# Fitting a minibinder to the relaxosome protein TraY

The surface this binder covers on TraY, a relaxosome protein from Gammaproteobacteria, combines strands bearing both polar and nonpolar side chains, neighboring loops, and helices that present positively charged lysines. The binder is a helical protein of 90 residues.

Target sequence: MRRMTTRPALGPCVSFKLDEDTHLKLVNAKERSGRSKAGEVVLRVKDHLLRYPDFYPTVTYKSVSFGPVVMARFDEDTNKKLIAAKNKSNRSKSHEVYLRLKAHLFEFPDFYSSEVEVIRRSVSET

Starting binder: DEAARLYAEDSADDILENAGHLRIAVRYAAEEGDPDEVDLARRLYRDAVRALQSRVDAGELTDEQVRQFQRVLDEYDDVERYLERRRAAQ

Computed backbone of the complex, before any changes:
Amino acid sequence: MRRMTTRPALGPCVSFKLDEDTHLKLVNAKERSGRSKAGEVVLRVKDHLLRYPDFYPTVTYKSVSFGPVVMARFDEDTNKKLIAAKNKSNRSKSHEVYLRLKAHLFEFPDFYSSEVEVIRRSVSET
Amino acid sequence: DEAARLYAEDSADDILENAGHLRIAVRYAAEEGDPDEVDLARRLYRDAVRALQSRVDAGELTDEQVRQFQRVLDEYDDVERYLERRRAAQ
Repeated sequence: MRRMTTRPALGPCVSFKLDEDTHLKLVNAKERSGRSKAGEVVLRVKDHLLRYPDFYPTVTYKSVSFGPVVMARFDEDTNKKLIAAKNKSNRSKSHEVYLRLKAHLFEFPDFYSSEVEVIRRSVSET
Repeated sequence: DEAARLYAEDSADDILENAGHLRIAVRYAAEEGDPDEVDLARRLYRDAVRALQSRVDAGELTDEQVRQFQRVLDEYDDVERYLERRRAAQ
């Protein structure tokens, strides 16, 4: 009986290595936002997929050989967009996430979405 | 299997790469002394492996992908031995 599960965001895990500079930016951003590291990744990659369904960066970075591994689970809709994007770009799923996250952190050291703004407002009112 | 459904839209190569990263994540979390992260990474690894095994059982992997899957499994056995030794040193 599969009827009982809701249709919420249960995608598979995506894991990827980060270079030290990108990882530092991610940690600093998540500490300022109050999110988990995984939550910061998900929000930023989801936003990047909305802005750039297909992503052709000016600078292409190779996969990271050494560095911390980050794990994130995307909702079903974001996962579908990610798979479509990585197939078009001919990159691995992990590499697609890495490039998009790196680009997003560079452009937006702090990410002020409507969701982020609502969270900050709630915390400020305490 | 829920793992097979979870990964149904992913390519075998992406699942294999993910499993390799999860092996590293387990080792790293153990070295940092973060047992909740160890447990999470181990669970996520097992899901990826179950999805790959389902594809092996269905004849959906190439010979090269099967060899890569075996290497992933072998390398992870080393991580589990590390975890066992670490617990024994406690």

Nothing here is measured: all structures and outcomes are computed predictions. Each round mutates the template, meaning the best design so far.

## Round 1: p.Glu9Leu and p.Glu17Asp

Binder Glu9, in a loop, rests against target Lys80, while Glu17 in helix 2 hydrogen-bonds to target Ser92. Does the double mutant retain less predicted affinity than the template?

Prediction: Yes, it retains less. Leu9 meets target Ile83, and Asp17 bonds to target Ser94 instead. Both positions change partners, so either could be responsible.

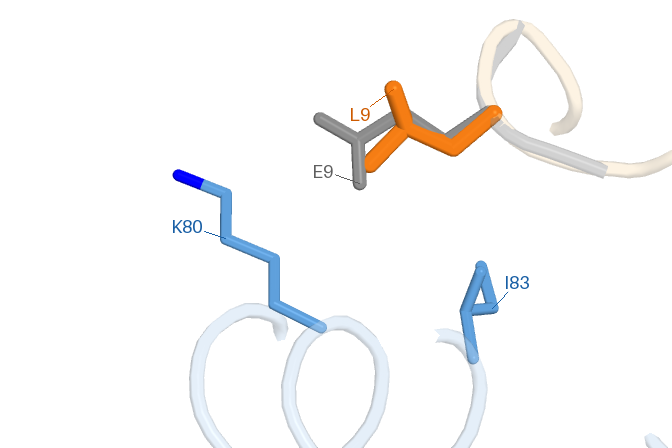
Binder p.Glu9Leu near Lys80 and Ile83, with the old side chain gray, the new one orange and target residues blue. These views use one predicted model apiece and draw its polar contacts as dashes; the discussion ignores those that don't recur across predictions.

## Round 2: p.His21Lys

Binder His21, in helix 2, lies along target Ser15, Phe16 and Lys17 and hydrogen-bonds to the Ser15 backbone. Does lysine improve modelled binding, or is it a liability?

Prediction: It's a liability. Lys21 gives up that bond and the Lys17 contact, and binder Asn18 and Leu22 each lose an interaction with Ser15. This loosening probably outweighs a new salt bridge between binder Glu9 and target Lys80.

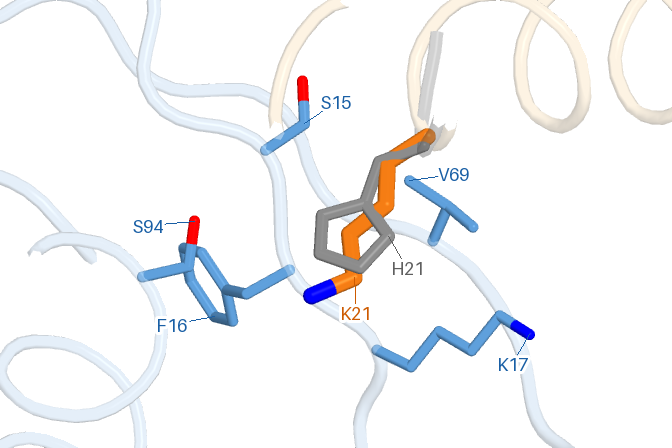
Binder p.His21Lys beside target Ser15, Phe16 and Lys17.

## Round 3: p.Leu44Phe

Binder Leu44, in helix 3, touches target Cys13 and Arg73. In which direction does phenylalanine push computed binding?

Prediction: Sharply upward, and this variant becomes the template. Phe44 keeps both partners and also reaches target Met71, suggesting that the broad ring covers this patch better. Elsewhere, binder Glu9 trades packing for a salt bridge with target Lys80, and binder Asp14 meets target Ser92.

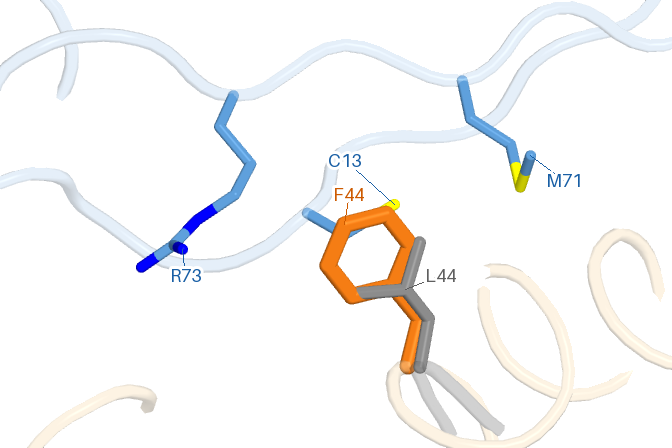
Binder p.Leu44Phe with target Cys13, Met71 and Arg73.

## Round 4: p.Asp10Tyr

Asp10, in the binder's loop, forms a salt bridge with target Lys93. Claim: the tyrosine variant and the template are expected to bind about equally. True or false?

Prediction: False; the variant binds far worse. It cannot be placed reliably on the target, so its contacts are unknown. Lost charge and added bulk are both plausible causes.

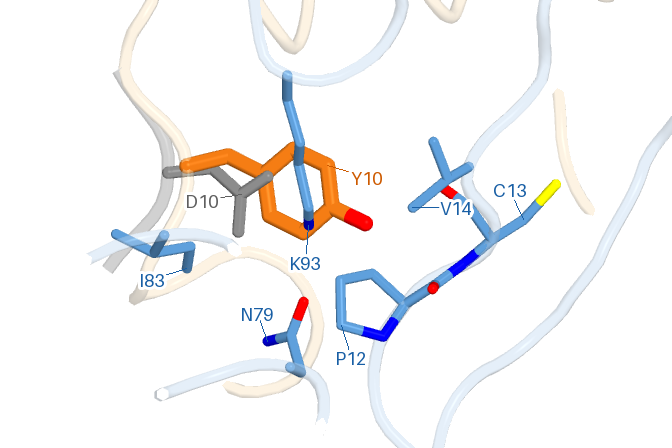
Binder p.Asp10Tyr, overlaid on the template's pose, near target Pro12, Asn79, Ile83 and Lys93.

## Round 5: p.Asp10Glu and p.Leu40Phe

Binder Asp10 pairs with target Lys93, and Leu40 in helix 3 only grazes target Met71. Are these mutations predicted to strengthen or weaken binding?

Prediction: To weaken it greatly. Glu10 keeps the salt bridge, touches target Pro12 and hydrogen-bonds to target Asn79, while Phe40 presses on Met71. Binder Asp14 loses target Ser92, but the contacts hardly explain so large a drop, and neither mutation can be singled out.

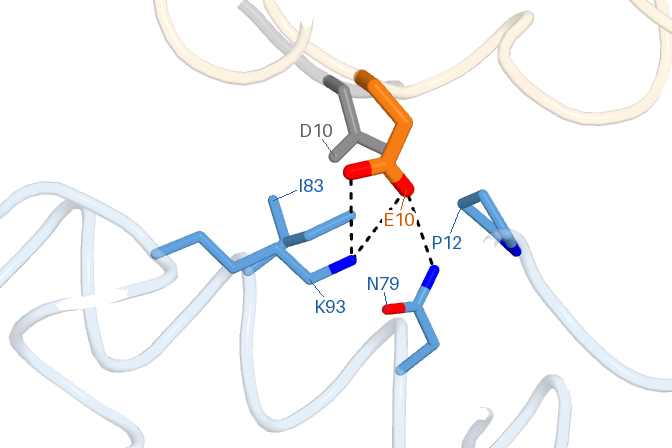
Binder p.Asp10Glu among target Pro12, Asn79, Ile83 and Lys93.

## Round 6: p.Ala41Phe

Binder Ala41, in helix 3, sits against target Met71. Is the phenylalanine variant modelled as a stronger binder?

Prediction: No, a much weaker one. Phe41 still touches Met71, but binder Asp14, Leu22 and Ala25 lose contact with target Ser92, Ser15 and Met71, respectively. The ring probably acts as a wedge where a methyl group fits comfortably.

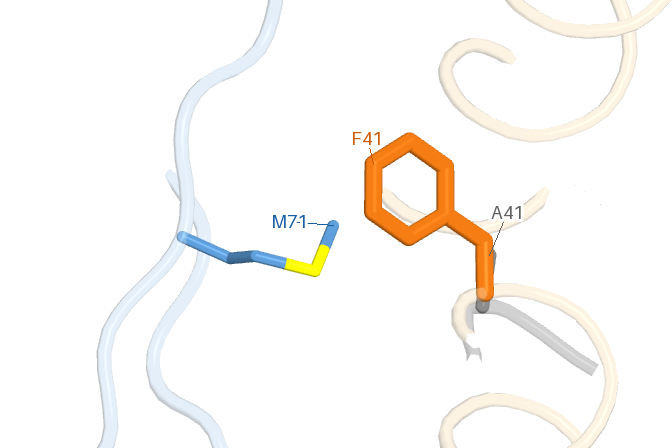
Binder p.Ala41Phe next to target Met71.

## Round 7: p.Glu17Asp

Binder Glu17, which hydrogen-bonds to target Ser92, now changes alone. Does the aspartate variant retain less computed affinity than the template?

Prediction: Yes, far less. Asp17 again switches to target Ser94, and binder Asp14 also loses touch with Ser92. Since the charge is unchanged, glutamate's extra reach appears to matter.

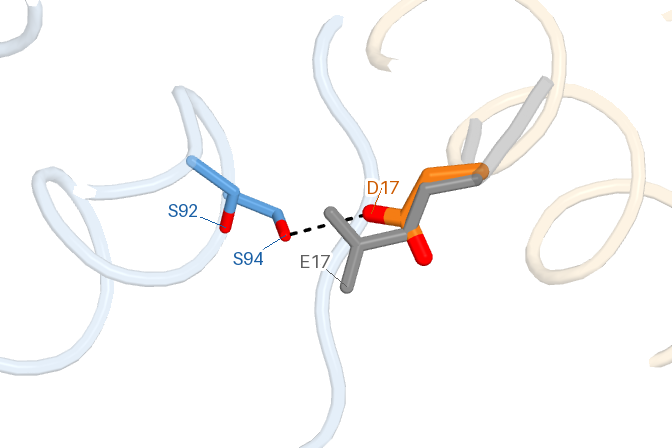
Binder p.Glu17Asp with target Ser92 and Ser94.

## Round 8: p.Ser11Asp

Ser11, in the binder's loop, makes only glancing contact with target Lys86. Is aspartate expected to help binding or hinder it?

Prediction: It helps, and the mutation joins the template. Asp11 forms a salt bridge with Lys86. Pairing these opposite charges likely more than repays the lost contact between binder Ala25 and target Met71.

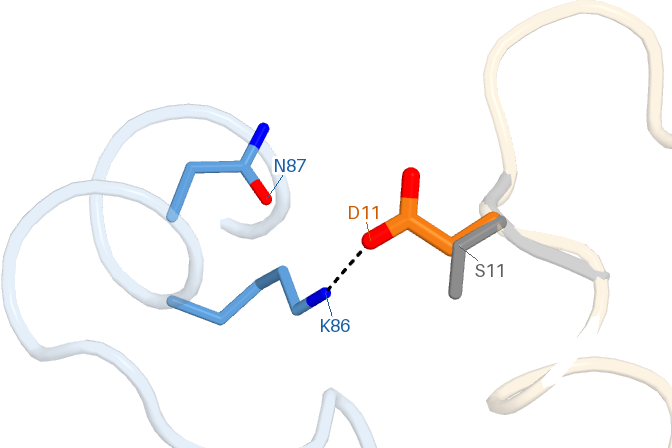
Binder p.Ser11Asp near target Lys86 and Asn87.

## Round 9: p.Asn18Met and p.Tyr28Trp

In binder helix 2, Asn18 hydrogen-bonds to the backbone of target Cys13 and Ser15 and to the Ser15 side chain, while Tyr28 brushes target Gly67. Which way does this pair move predicted binding?

Prediction: Steeply downward. Met18 rests on Cys13 and keeps its main-chain bond to Ser15, and Trp28 meets target Pro68. Losing the amide's hydrogen bonds is a likely cause, although the tryptophan may contribute.

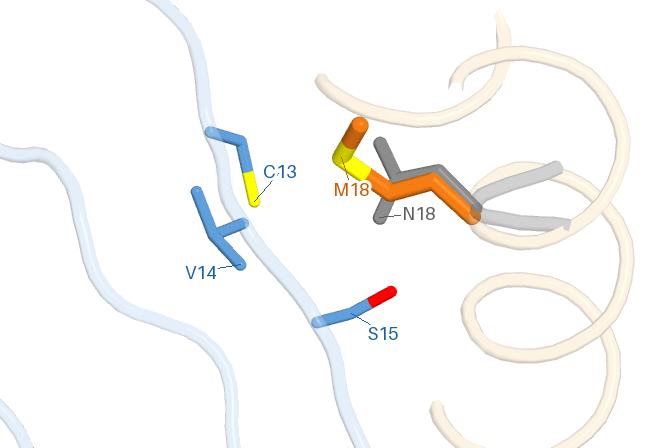
Binder p.Asn18Met along target Cys13, Val14 and Ser15.

## Round 10: p.Glu17Lys

Binder Glu17 offers target Ser92 a hydrogen-bond partner. Claim: lysine here leaves modelled binding about the same. True or false?

Prediction: False; the variant binds worse. Lys17 reaches Ser92 but makes no hydrogen bond to it. Together with the aspartate result, this suggests that the position needs both length and a suitable acceptor.

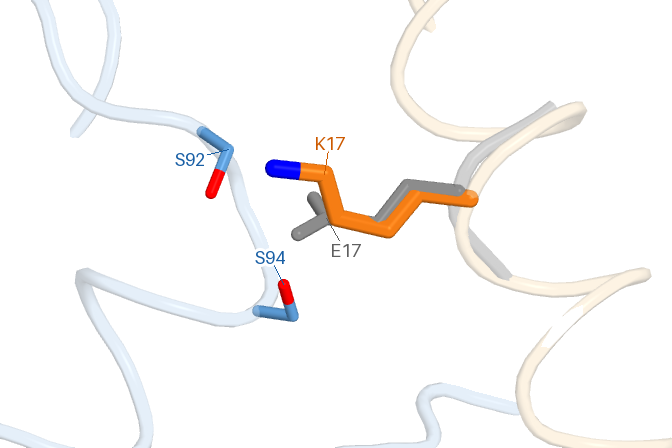
Binder p.Glu17Lys beside target Ser92 and Ser94.

## Round 11: p.His21Asn and p.Tyr28Arg

Binder His21 bonds to the backbone of target Ser15 and touches target Lys17, while binder Tyr28 scarcely reaches target Gly67. Should the pair strengthen or weaken computed binding?

Prediction: It strengthens binding, and both mutations are carried forward. Asn21 loses Lys17 but preserves the Ser15 bond, and Arg28 hydrogen-bonds to the Gly67 backbone. Holding one backbone bond while adding another may explain the gain, though neither mutation is tested alone.

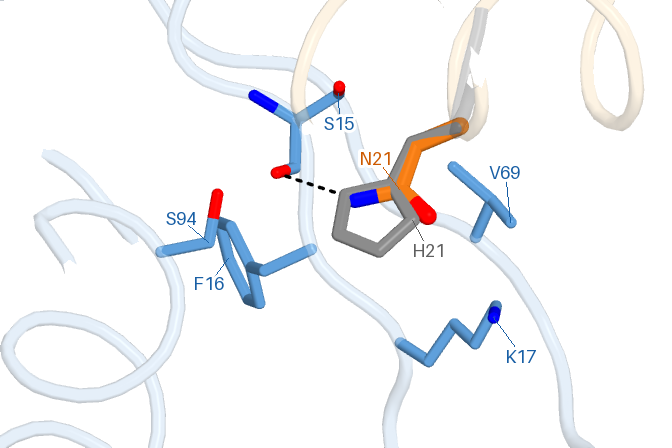
Binder p.His21Asn with target Ser15, Phe16 and Lys17.

## Round 12: p.Asp14Arg

Binder Asp14, in helix 2, forms a salt bridge with target Lys86, nestles against target Ser92 and Lys93, and hydrogen-bonds to the Lys93 backbone. Is the arginine variant predicted to be a stronger binder?

Prediction: No, it is far weaker, and no dependable bound arrangement emerges. A long, positive side chain among these lysines probably turns attraction into repulsion.

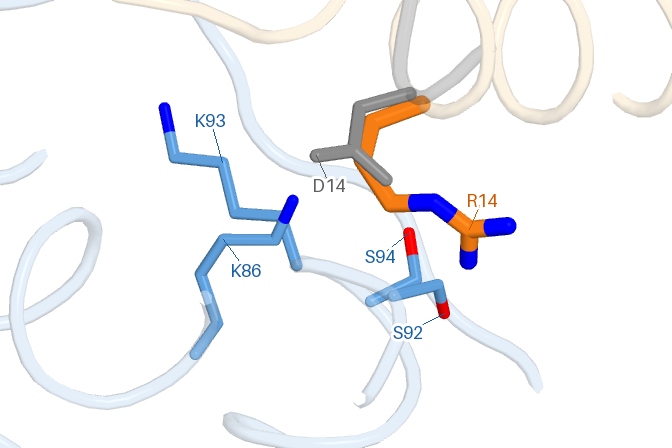
Binder p.Asp14Arg, superimposed on the template's pose, near target Lys86, Ser92, Lys93 and Ser94.

## Round 13: p.Asn21Tyr and p.Ala25Arg

Binder Asn21 bonds to the backbone of target Ser15, and Ala25, a helical turn away, contacts target Val69. Does this variant hold less modelled affinity than the template?

Prediction: Yes, much less. Its position on the target is too uncertain to assign contacts. The larger side chains may crowd the target's strands, but their separate effects are unknown.

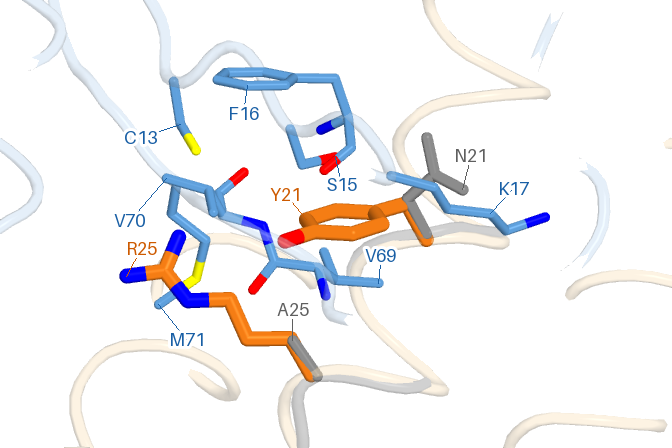
Binder p.Asn21Tyr and p.Ala25Arg, overlaid on the template's pose, near target Ser15, Lys17, Val69 and Met71.

## Round 14: p.Glu37Met

Binder Glu37, in helix 3, leans on target Met71. Is methionine an asset or a liability for predicted binding?

Prediction: Neither; it's about neutral, and the template keeps glutamate. Met37 touches the same residue, suggesting that this contact depends little on charge.

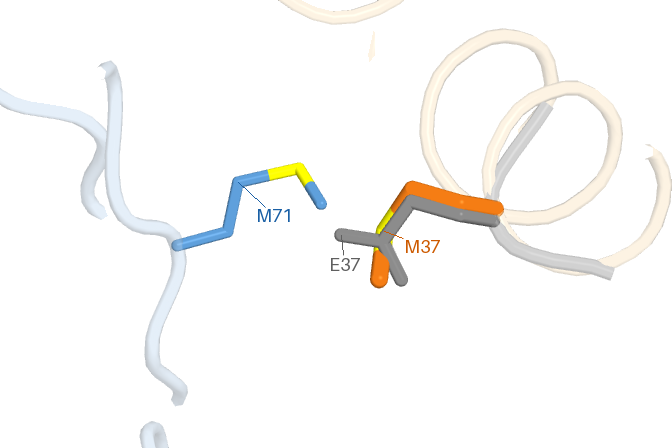
Binder p.Glu37Met beside target Met71.

## Round 15: p.Phe44Tyr

Binder Phe44 covers target Cys13, Met71 and Arg73. In which direction does tyrosine shift computed binding?

Prediction: Nowhere much, so phenylalanine stays. Tyr44 has the same partners. The shared ring apparently does the work, with little effect from the hydroxyl.

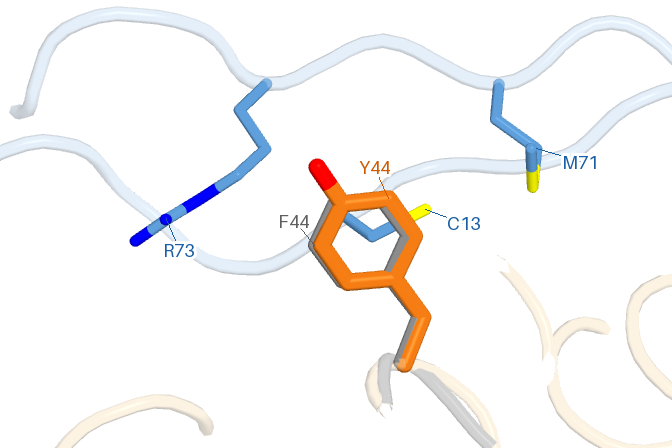
Binder p.Phe44Tyr against target Cys13, Met71 and Arg73.

## Round 16: p.Phe44Trp

Tryptophan now replaces binder Phe44 over target Cys13, Met71 and Arg73. Claim: variant and template have similar predicted affinity. True or false?

Prediction: False; the variant binds worse. Trp44 keeps these partners, and binder Asn21 gains a hydrogen bond to target Lys17. The contacts do not explain the decline; the double ring may simply be too large.

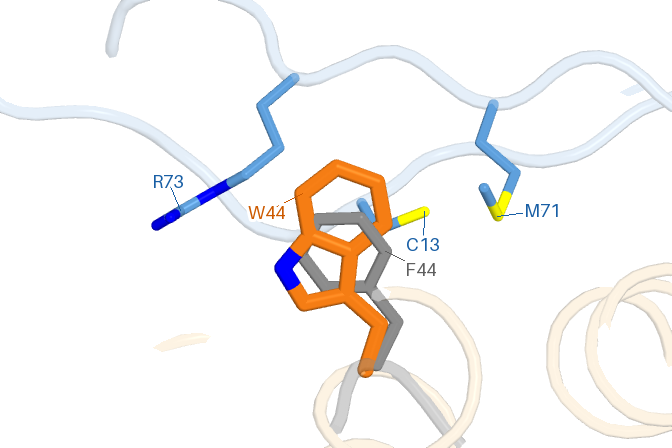
Binder p.Phe44Trp with target Cys13, Met71 and Arg73.

## Round 17: p.Tyr7Trp

Binder Tyr7, in helix 1, lies against target Pro12. Is tryptophan expected to tighten or loosen binding?

Prediction: To loosen it considerably. Trp7 still meets Pro12, and binder Asn21 again picks up a bond to target Lys17. Aromatic rings often stack well on proline, and these contacts leave the loss unexplained.

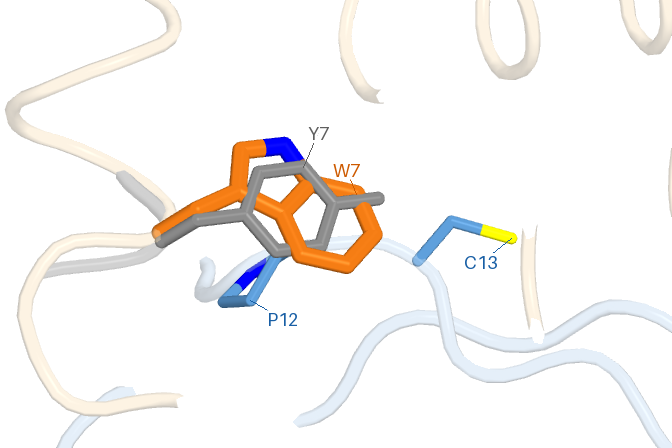
Binder p.Tyr7Trp near target Pro12 and Cys13.

## Round 18: p.Asp14Lys

Binder Asp14 pairs with target Lys86 and also engages target Ser92 and Lys93. Does lysine give a stronger modelled binder?

Prediction: No, a far weaker one, with no trustworthy placement on the target. As with arginine, reversing the charge beside the target's lysines is the likely cause.

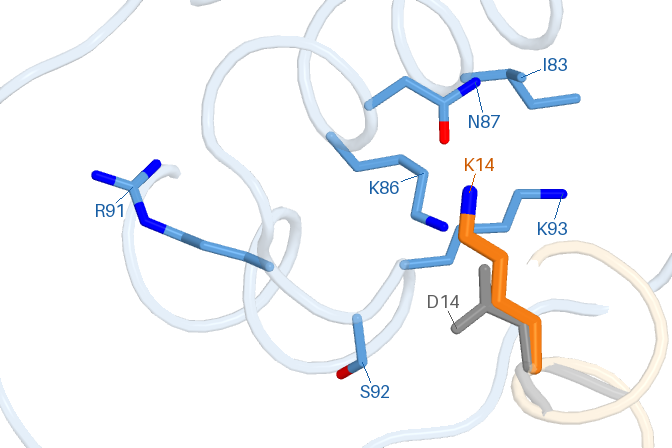
Binder p.Asp14Lys, superimposed on the template's pose, among target Lys86, Arg91, Ser92 and Lys93.

## The design with p.Ser11Asp, p.His21Asn, p.Tyr28Arg and p.Leu44Phe

The best design is the template from round 11. It is predicted to bind far better than the starting binder, and its interface is modelled with confidence.

Final binder: DEAARLYAEDDADDILENAGNLRIAVRRAAEEGDPDEVDLARRFYRDAVRALQSRVDAGELTDEQVRQFQRVLDEYDDVERYLERRRAAQ

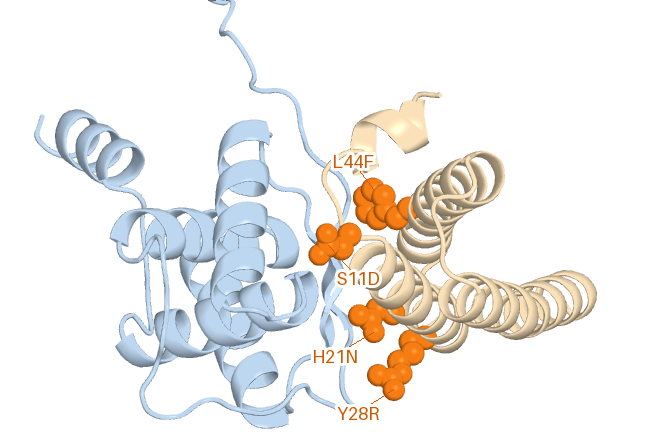
The whole final complex, with the target pale blue, the binder pale orange and side chains that differ from the start as orange spheres.

## What TraY wants from a binder

The predictions favor acidic side chains opposite the target's lysines. Binder Glu9 pairs with target Lys80, Asp10 with target Lys93, and Asp11 and Asp14 with target Lys86.

Along helix 2, they favor well-placed hydrogen bonds. Binder Glu17 reaches target Ser92, while binder Asn18, Asn21 and Arg28 engage the target's backbone, though the benefit of the latter two is seen only as a pair.

For packing, they favor phenylalanine or tyrosine at binder position 44 over target Cys13, Met71 and Arg73, a small residue at 41, and tyrosine at 7 against target Pro12. Binder position 37 accepts glutamate or methionine.

On the binder, the predictions argue against positive charge at 14, aspartate or lysine at 17, lysine at 21, bulky rings at 10 or 41, and tryptophan at 7 or 44.